The target is an ATPase from unclassified Bacteroidota, possibly a single domain of it.

Target sequence: MRKVAIPTVRGLLSSHFGGCEVFTIFNIEDNKVIGVEVLPTPEHLTGSYPNFLAAQKITDIIVGGVGRRAIEIFNQEGINVYTGAQVKLPKDIAEDFLADRLSLTGNSCDHEGNGGGPESHGEHQHHQH

Starting minibinder sequence: QEPPRFTFYFEARDEEELRRQVEEIKRMIAEAERSSPASYVYLLALAQALMFLRSLLRELKEESQ

Predicted starting complex, target first:
């Protein structure tokens, strides 16, 4: 059985993982949705959202944008992370996901070794500039 | 402690049972809206369940043709 989580705000995929109001979780068996759970977000503390979802034994998460630390926690828990999903109804995302047609633009910065890749002048940090 | 959750499982796969579940959820939505203030999370859970039940009904109708 798969449990696919979709961070949700105002009934749509949250464009930012940390900006959601609830998690919509689809319970899937034999490639069909057999149930839906809607869980309020836990107390907003560092790492609380990904640790909460791991405790729900989710198998997959579909997000728009997500920070590196959350990805690290998901990876440590063996949770598959899908990044760059469009803002739309969680139902439509789940259907496209099961049909293997979900459009994902990805986190292109994960190839840059995030934190060491971009040398942003806007951050005004002293590392190689 | 775990936060409250709302969970809906689709217990039947035949058209008549799904139609009954659809009508039950519609009643629950109407009751929650009248009993204000209903939890936003509860109404969202009901709406998600309703949308998936309706999609299952569409699939069953297509299979029966």
């Amino acid at each position: 059985m798969r449990k696919v989580a979709i961070p949700t705000v105002r009934g749509l995929l949250s464009s930012h993982f940390g900006g959601c109001e609830v998690f919509t979780i689809f319970n899937i068996e034999d490639n069909k949705v057999i149930g839906v759970e809607v869980l309020p977000t836990p107390e907003h503390l560092t790492g609380s959202y990904p640790n909460f979802l791991a405790a729900q034994k989710i198998t997959d998460i579909i997000v728009g944008g997500v920070g590196r630390r959350a990805i690290e926690i998901f990876n440590q828990e063996g949770i598959n992370v899908y990044t760059g999903a469009q803002v739309k109804l969680p139902k439509d995302i789940a259907e496209d996901f099961l049909a293997d047609r979900l459009s994902l633009t990805g986190n292109s910065c994960d190839h840059e070794g995030n934190g060491g890749g971009p040398e942003s002048h806007g951050e005004h940090q002293h590392h190689q500039h | 402690q775990e936060p409250p959750r709302f969970t809906f499982y689709f217990e039947a796969r035949d058209e008549e049972e799904l139609r009954r579940q659809v009508e039950e959820i519609k009643r629950m939505i109407a009751e929650a809206e009248r009993s204000s203030p209903a939890s936003y999370v509860y109404l969202l859970a009901l709406a998600q369940a309703l949308m998936f039940l309706r999609s299952l009904l569409r699939e069953l109708k297509e299979e029966s043709q």

All structures and binding outcomes here are computed predictions, not assay results.

## Variant 1

The binder takes P4->L in a loop and F6->V in its first strand. P4 only grazes target L39 and P40, while F6 forms a backbone hydrogen bond with target V38.

The pair is predicted to stabilize the complex and becomes the baseline. L4 rests against target P40, and V6 keeps the backbone bond. Leucine offers more nonpolar surface and valine suits strands, so either could be responsible.

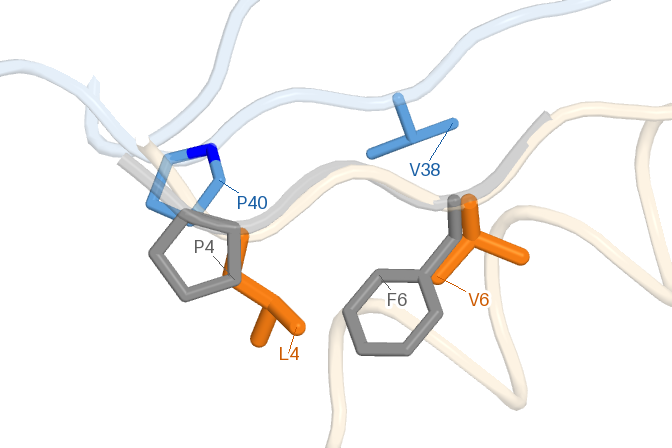
F6->V and P4->L near target V38 and P40, with old side chains gray, new ones orange and target residues blue. Throughout, dashed lines are the polar contacts of just the one model drawn; the description keeps to bonds found in a majority of the models.

## Variant 2

Next come F10->I in the strand and M51->R in the binder's second helix. F10 lies across target V33 through V36, with a backbone hydrogen bond to I34. M51 contacts target K91.

This is a poorer predicted binder, so the baseline stands. The binder shifts, I10 touches only target V33, and R51 brushes target R10 and G11. Losing the backbone bond and binder Y9's contacts probably loosens this end of the strand.

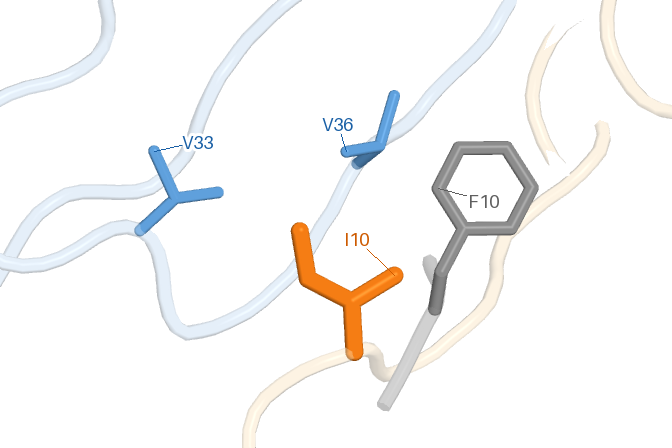
F10->I near target V33 and V36, with the old binder overlaid on the new pose.

## Variant 3

This variant combines L4->F, T7->F, V41->A and F52->V. L4 touches target P40, and T7 target E37. On the second helix, V41 meets target V38, and binder F52 covers target F26, V33, K91 and E95.

The changes are expected to hurt badly and are dropped. No reliable binding arrangement emerges. Shrinking binder F52 may empty a broad contact patch, though the other changes could also contribute.

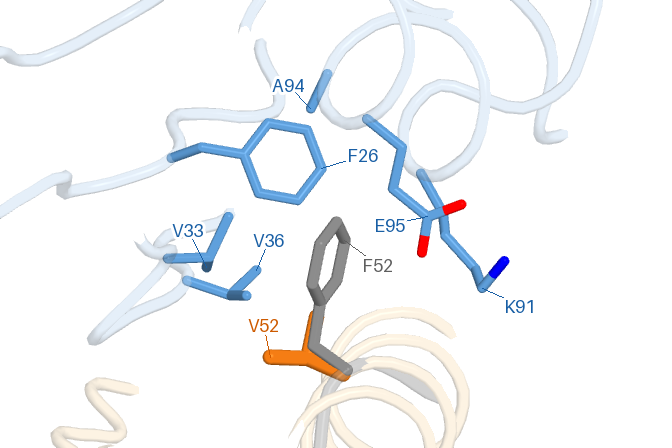
Binder F52->V near target F26, V33, K91 and E95, overlaid on the earlier pose.

## Variant 4

The changes are F8->I, F10->I, E11->K and V41->K. Binder F8 and F10 form backbone bonds with target V36 and I34, respectively, and F10 also covers target V33 through V36. E11 has no lasting target contact, and V41 touches target V38.

The result is a far better predicted binder and the new baseline. In a shifted pose, both isoleucines keep the backbone bonds, with I8 against target V36 and I10 against target I34 and G35. K41 lies on target P40 and hydrogen-bonds to target T41, while K11 makes no lasting contact. Binder L44, A45 and Q48 gain contacts as Y9 loses some.

Branched, strand-favoring side chains may let the helix settle closer. F10->I also appeared in variant 2, so its effect probably depends on the accompanying changes.

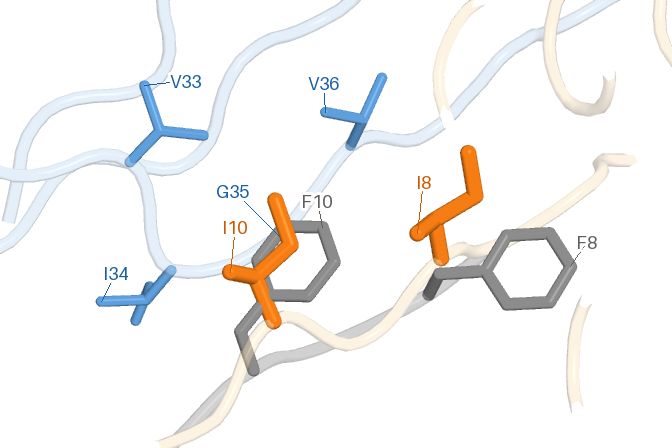
F10->I and F8->I beside target V33 through V36.

## Variant 5

Here V6->I accompanies L56->Y. V6 holds the backbone bond to target V38, and L56, on the second helix, only skims target K91.

Predicted binding is essentially unchanged, and the baseline stays. I6 keeps the bond, as expected of a similar side chain. Y56 rests on target K91 and binder F52 gains contacts, but binder K41 leaves target P40. Extra contacts need not add up to a gain.

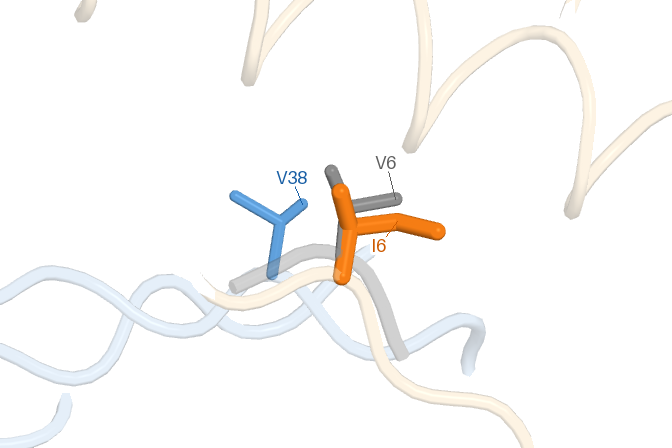
V6->I beside target V38.

## Variant 6

Both changes, L44->W and L56->I, lie in the second helix. L44 sits against target E21, and L56 is at the fringe of target K91.

The pair is expected to make little difference and is not kept. W44 only brushes target R10 and E21, and I56 remains peripheral. Binder A45 and Q48 each lose a contact. The large indole ring seems to find no pocket to fill.

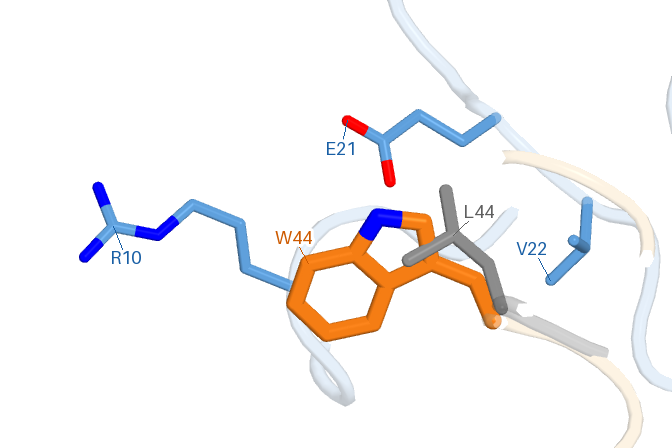
L44->W near target R10, E21 and V22.

## Variant 7

The binder takes P3->L and V6->N. P3, in the loop before the strand, rests on target F52, and V6 pairs with target V38.

These changes are predicted to destabilize the complex greatly, so the baseline holds. L3 still meets target F52, but N6 touches target P40 without the backbone bond. Binder I10 now bonds to target V36, and binder R5 loses its contacts with target E37, L39 and Q56. The strand appears to slip out of register, perhaps because asparagine favors strands less than valine does.

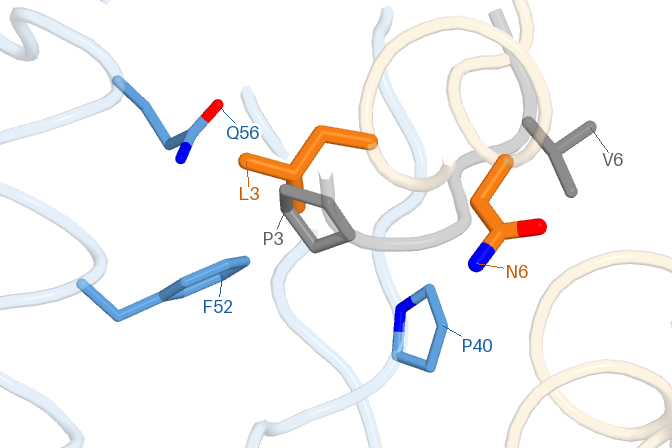
V6->N and P3->L near target P40, F52 and Q56, with the old binder overlaid on the new pose.

## Variant 8

This variant pairs L4->G with I8->R. L4 now only grazes target L39 and P40, whereas I8 meets target V36 through both backbone and side chain.

A much poorer predicted binder results and is set aside. It adopts a different pose in which neither new residue keeps a target contact. Arginine's charge probably suits the nonpolar V36 surface poorly, and glycine may loosen the loop.

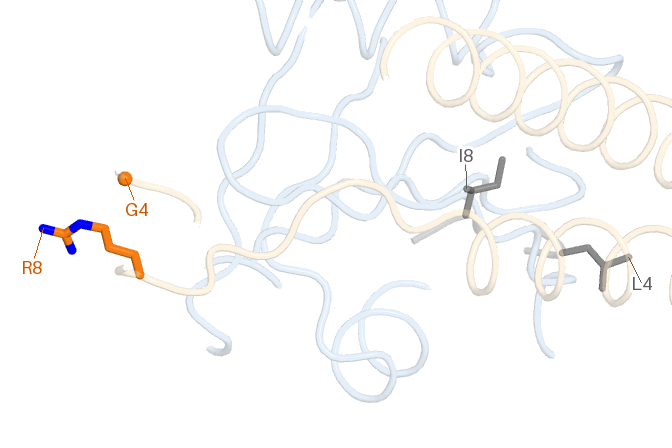
I8->R and L4->G, with the old binder overlaid on the new pose and no target residue near enough to draw.

## Variant 9

The changes are P3->V, R5->M, Y9->A and L44->Y. P3 contacts target F52. R5 forms a salt bridge with target E37, lies along L39 and hydrogen-bonds to Q56. Y9 skims target I34, and L44 meets target E21.

Together they are expected to hurt considerably, and none is kept. V3 and Y44 preserve the old contacts and A9 stays marginal, but M5 retains only target L39. Methionine can mimic arginine's nonpolar stem but not its charged tip, making the lost polar bonds the likeliest cause.

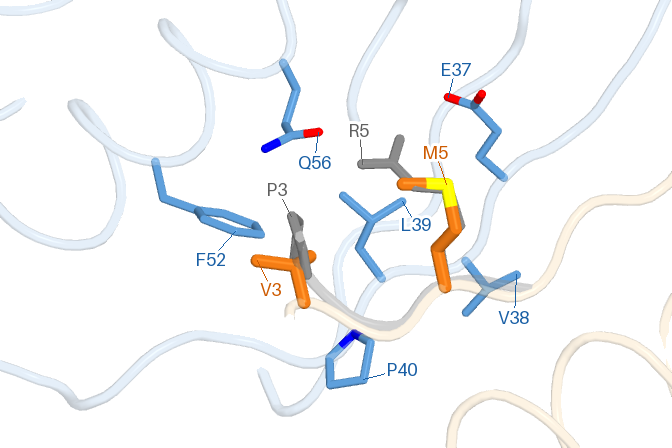
R5->M and P3->V near target E37, L39, F52 and Q56.

## Variant 10

P3->F joins Q48->M, A49->L and E59->L in the second helix. P3 touches target F52, Q48 rests on target V38, and A49 only brushes it. E59 forms a salt bridge with target K91, though it also lies near the like-charged target E95.

The prediction is a strongly destabilized complex, and the baseline remains. With no dependable pose, the cause is uncertain. Leucine cannot keep the salt bridge, and added bulk at binder position 49 may crowd the helix.

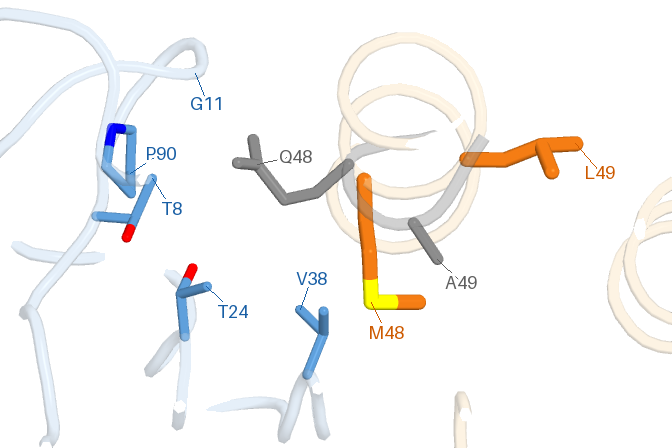
Q48->M and A49->L near target T8, T24 and V38, overlaid on the earlier pose.

## Variant 11

L44->H comes with E59->W. L44 contacts target E21, and E59 pairs its charge with target K91.

This is a far poorer predicted binder, so both changes are discarded. The model cannot place it reliably. Since position 44 accepted tryptophan in variant 6, suspicion falls on losing E59's charge, although histidine is not cleared.

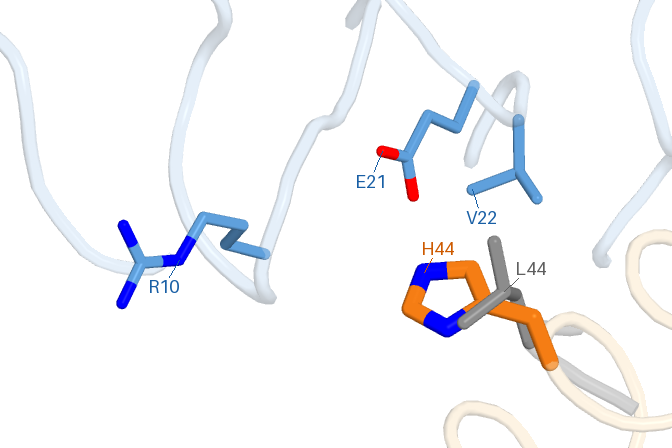
L44->H near target R10, E21 and V22.

## Variant 12

The changes are P3->S and V6->Y. P3 lies on target F52, and V6 makes the backbone bond with target V38.

They are expected to hurt substantially and are not carried forward. Y6 keeps the bond, but S3 has no lasting target contact. The starting design also had an aromatic residue at position 6, so losing proline's rigid, nonpolar ring may matter more.

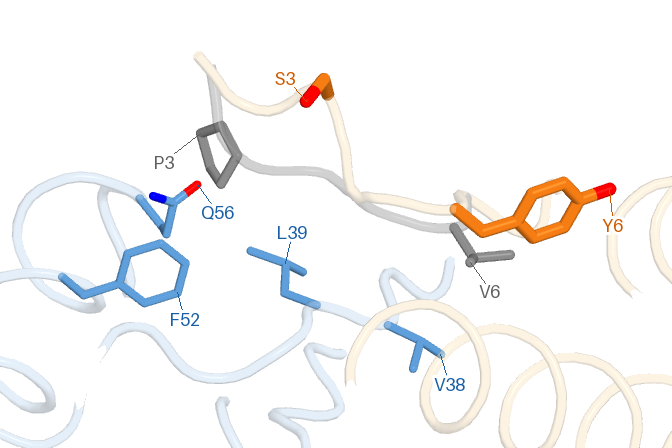
V6->Y and P3->S near target V38, L39, F52 and Q56.

## Variant 13

The binder takes I10->L and K41->W. I10 bonds to the backbone of target I34 and rests on I34 and G35. K41 touches target P40 and hydrogen-bonds to target T41.

Predicted stability falls sharply, leaving the baseline in place. No trustworthy pose is available to explain why. Leucine favors strands less than isoleucine, and tryptophan may be too bulky to reproduce lysine's reach to the target loop.

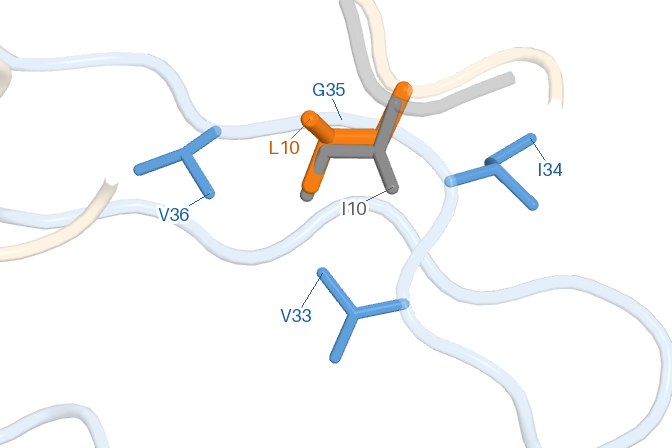
I10->L beside target V33 through V36.

## Variant 14

Here I10->M accompanies A45->L. I10 sits on target I34 and G35, and A45, in the second helix, faces target V38 and P40.

The pair is predicted to destabilize the complex and is dropped. M10 keeps the backbone bond and adds target V33, while L45 adds target V22 and L39. However, binder K41 loses its hydrogen bond to target T41. The larger residue at position 45 may prop the helix away from that loop.

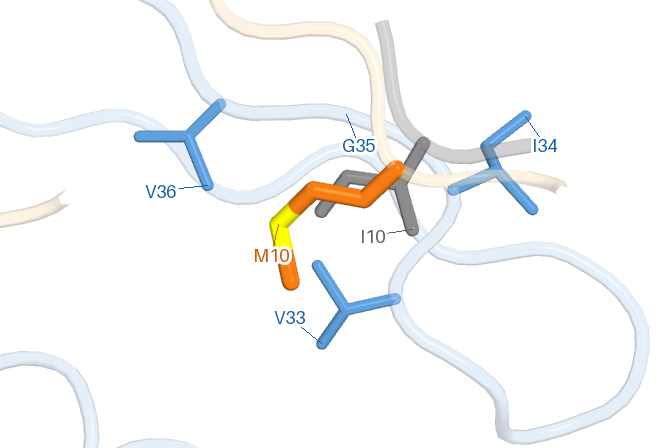
I10->M beside target V33 through V36.

## Variant 15

This variant combines P3->A, Y9->F, I10->Q and F52->S. P3 meets target F52, Y9 grazes target I34, and I10 pairs with that same residue. Binder F52 covers target F26, V36 and K91.

The combination is expected to hurt severely, and the baseline stays. No convincing pose forms. Polar residues replace two nonpolar contacts, a plausible cause that these simultaneous changes cannot confirm.

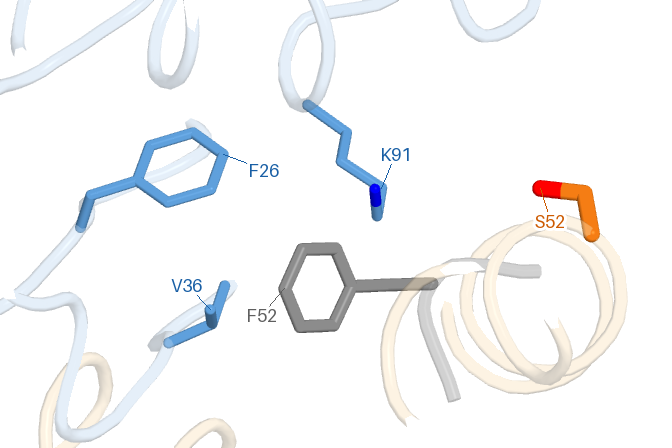
Binder F52->S near target F26, V36 and K91, overlaid on the earlier pose.

## Variant 16

The changes are V6->Y, T7->R, I10->V and E59->Y. V6 and I10 bond to the backbones of target V38 and I34. T7 skims target V36 and E37, and E59 forms the salt bridge to target K91.

The variant is a much poorer predicted binder and is not kept. Its placement is too uncertain to give contacts. Tyrosine at position 6 and an uncharged position 59 both featured in earlier losses, so the mild I10->V need not be at fault.

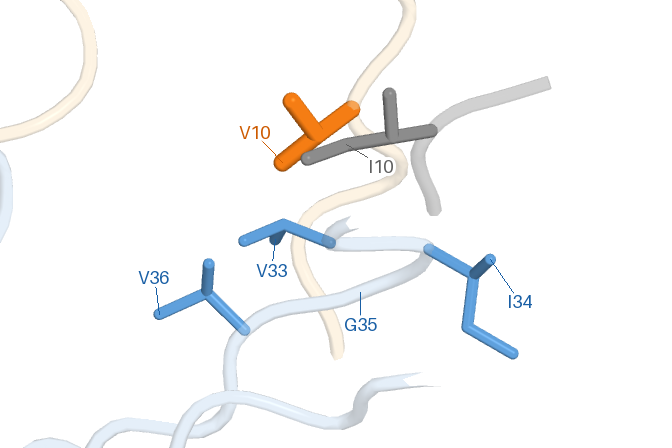
I10->V beside target V33 through V36.

## Variant 17

E15->I in the first helix accompanies M51->R in the second. Neither old residue has a lasting target contact in this baseline.

The pair is expected to help and becomes the baseline. I15 makes no steady contact, but R51 rests on target G11. Binder Q48 gains target V22, and binder K41 exchanges its earlier contacts for hydrogen bonds to the backbones of target T41 and P42.

M51->R was part of the loss in variant 2, where methionine had a contact to give up. Here it has none, which may explain the difference, though an indirect effect of I15 remains possible.

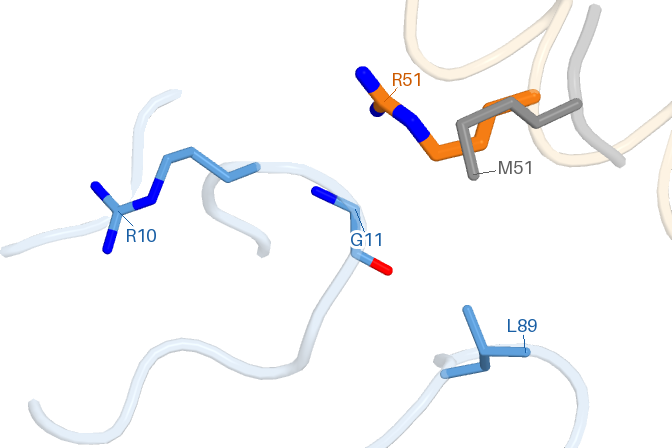
M51->R near target R10, G11 and L89.

## What the target wants

Variant 17 is the best design overall and a far better predicted binder than the start. It carries P4->L, F6->V, F8->I, F10->I, E11->K, E15->I, V41->K and M51->R.

Final sequence: QEPLRVTIYIKARDIEELRRQVEEIKRMIAEAERSSPASYKYLLALAQALRFLRSLLRELKEESQ

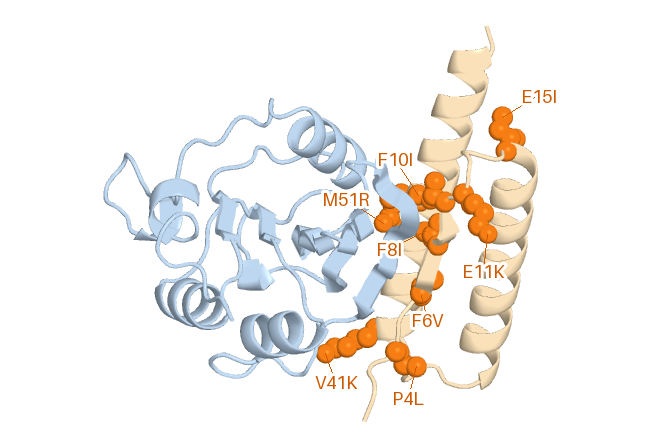
The final complex, with the target pale blue, the binder pale orange and side chains that differ from the start as orange spheres.

The predictions favor a binder strand whose positions 6, 8 and 10 pair with the backbones of target V38, V36 and I34. Branched nonpolar side chains suit it: valine or isoleucine at 6, and isoleucine at 8 and 10. Just before the strand, they favor proline at 3 against target F52 and arginine at 5 reaching target E37 and Q56.

On the binder's second helix, they favor lysine at 41 for the target's T41 loop, a small residue at 45, and an aromatic ring at 52 over target F26, V36 and K91. Glutamate at 59 complements target K91, and arginine at 51 fits beside target G11 in this pose. Binder positions 44 and 56 appear more tolerant.

Because changes always came in groups, these individual preferences are inferences. The predictions argue against polar side chains at binder positions 6, 8 and 10, shrinking binder F52, removing the charge of R5 or E59, and adding bulk merely to gain contacts.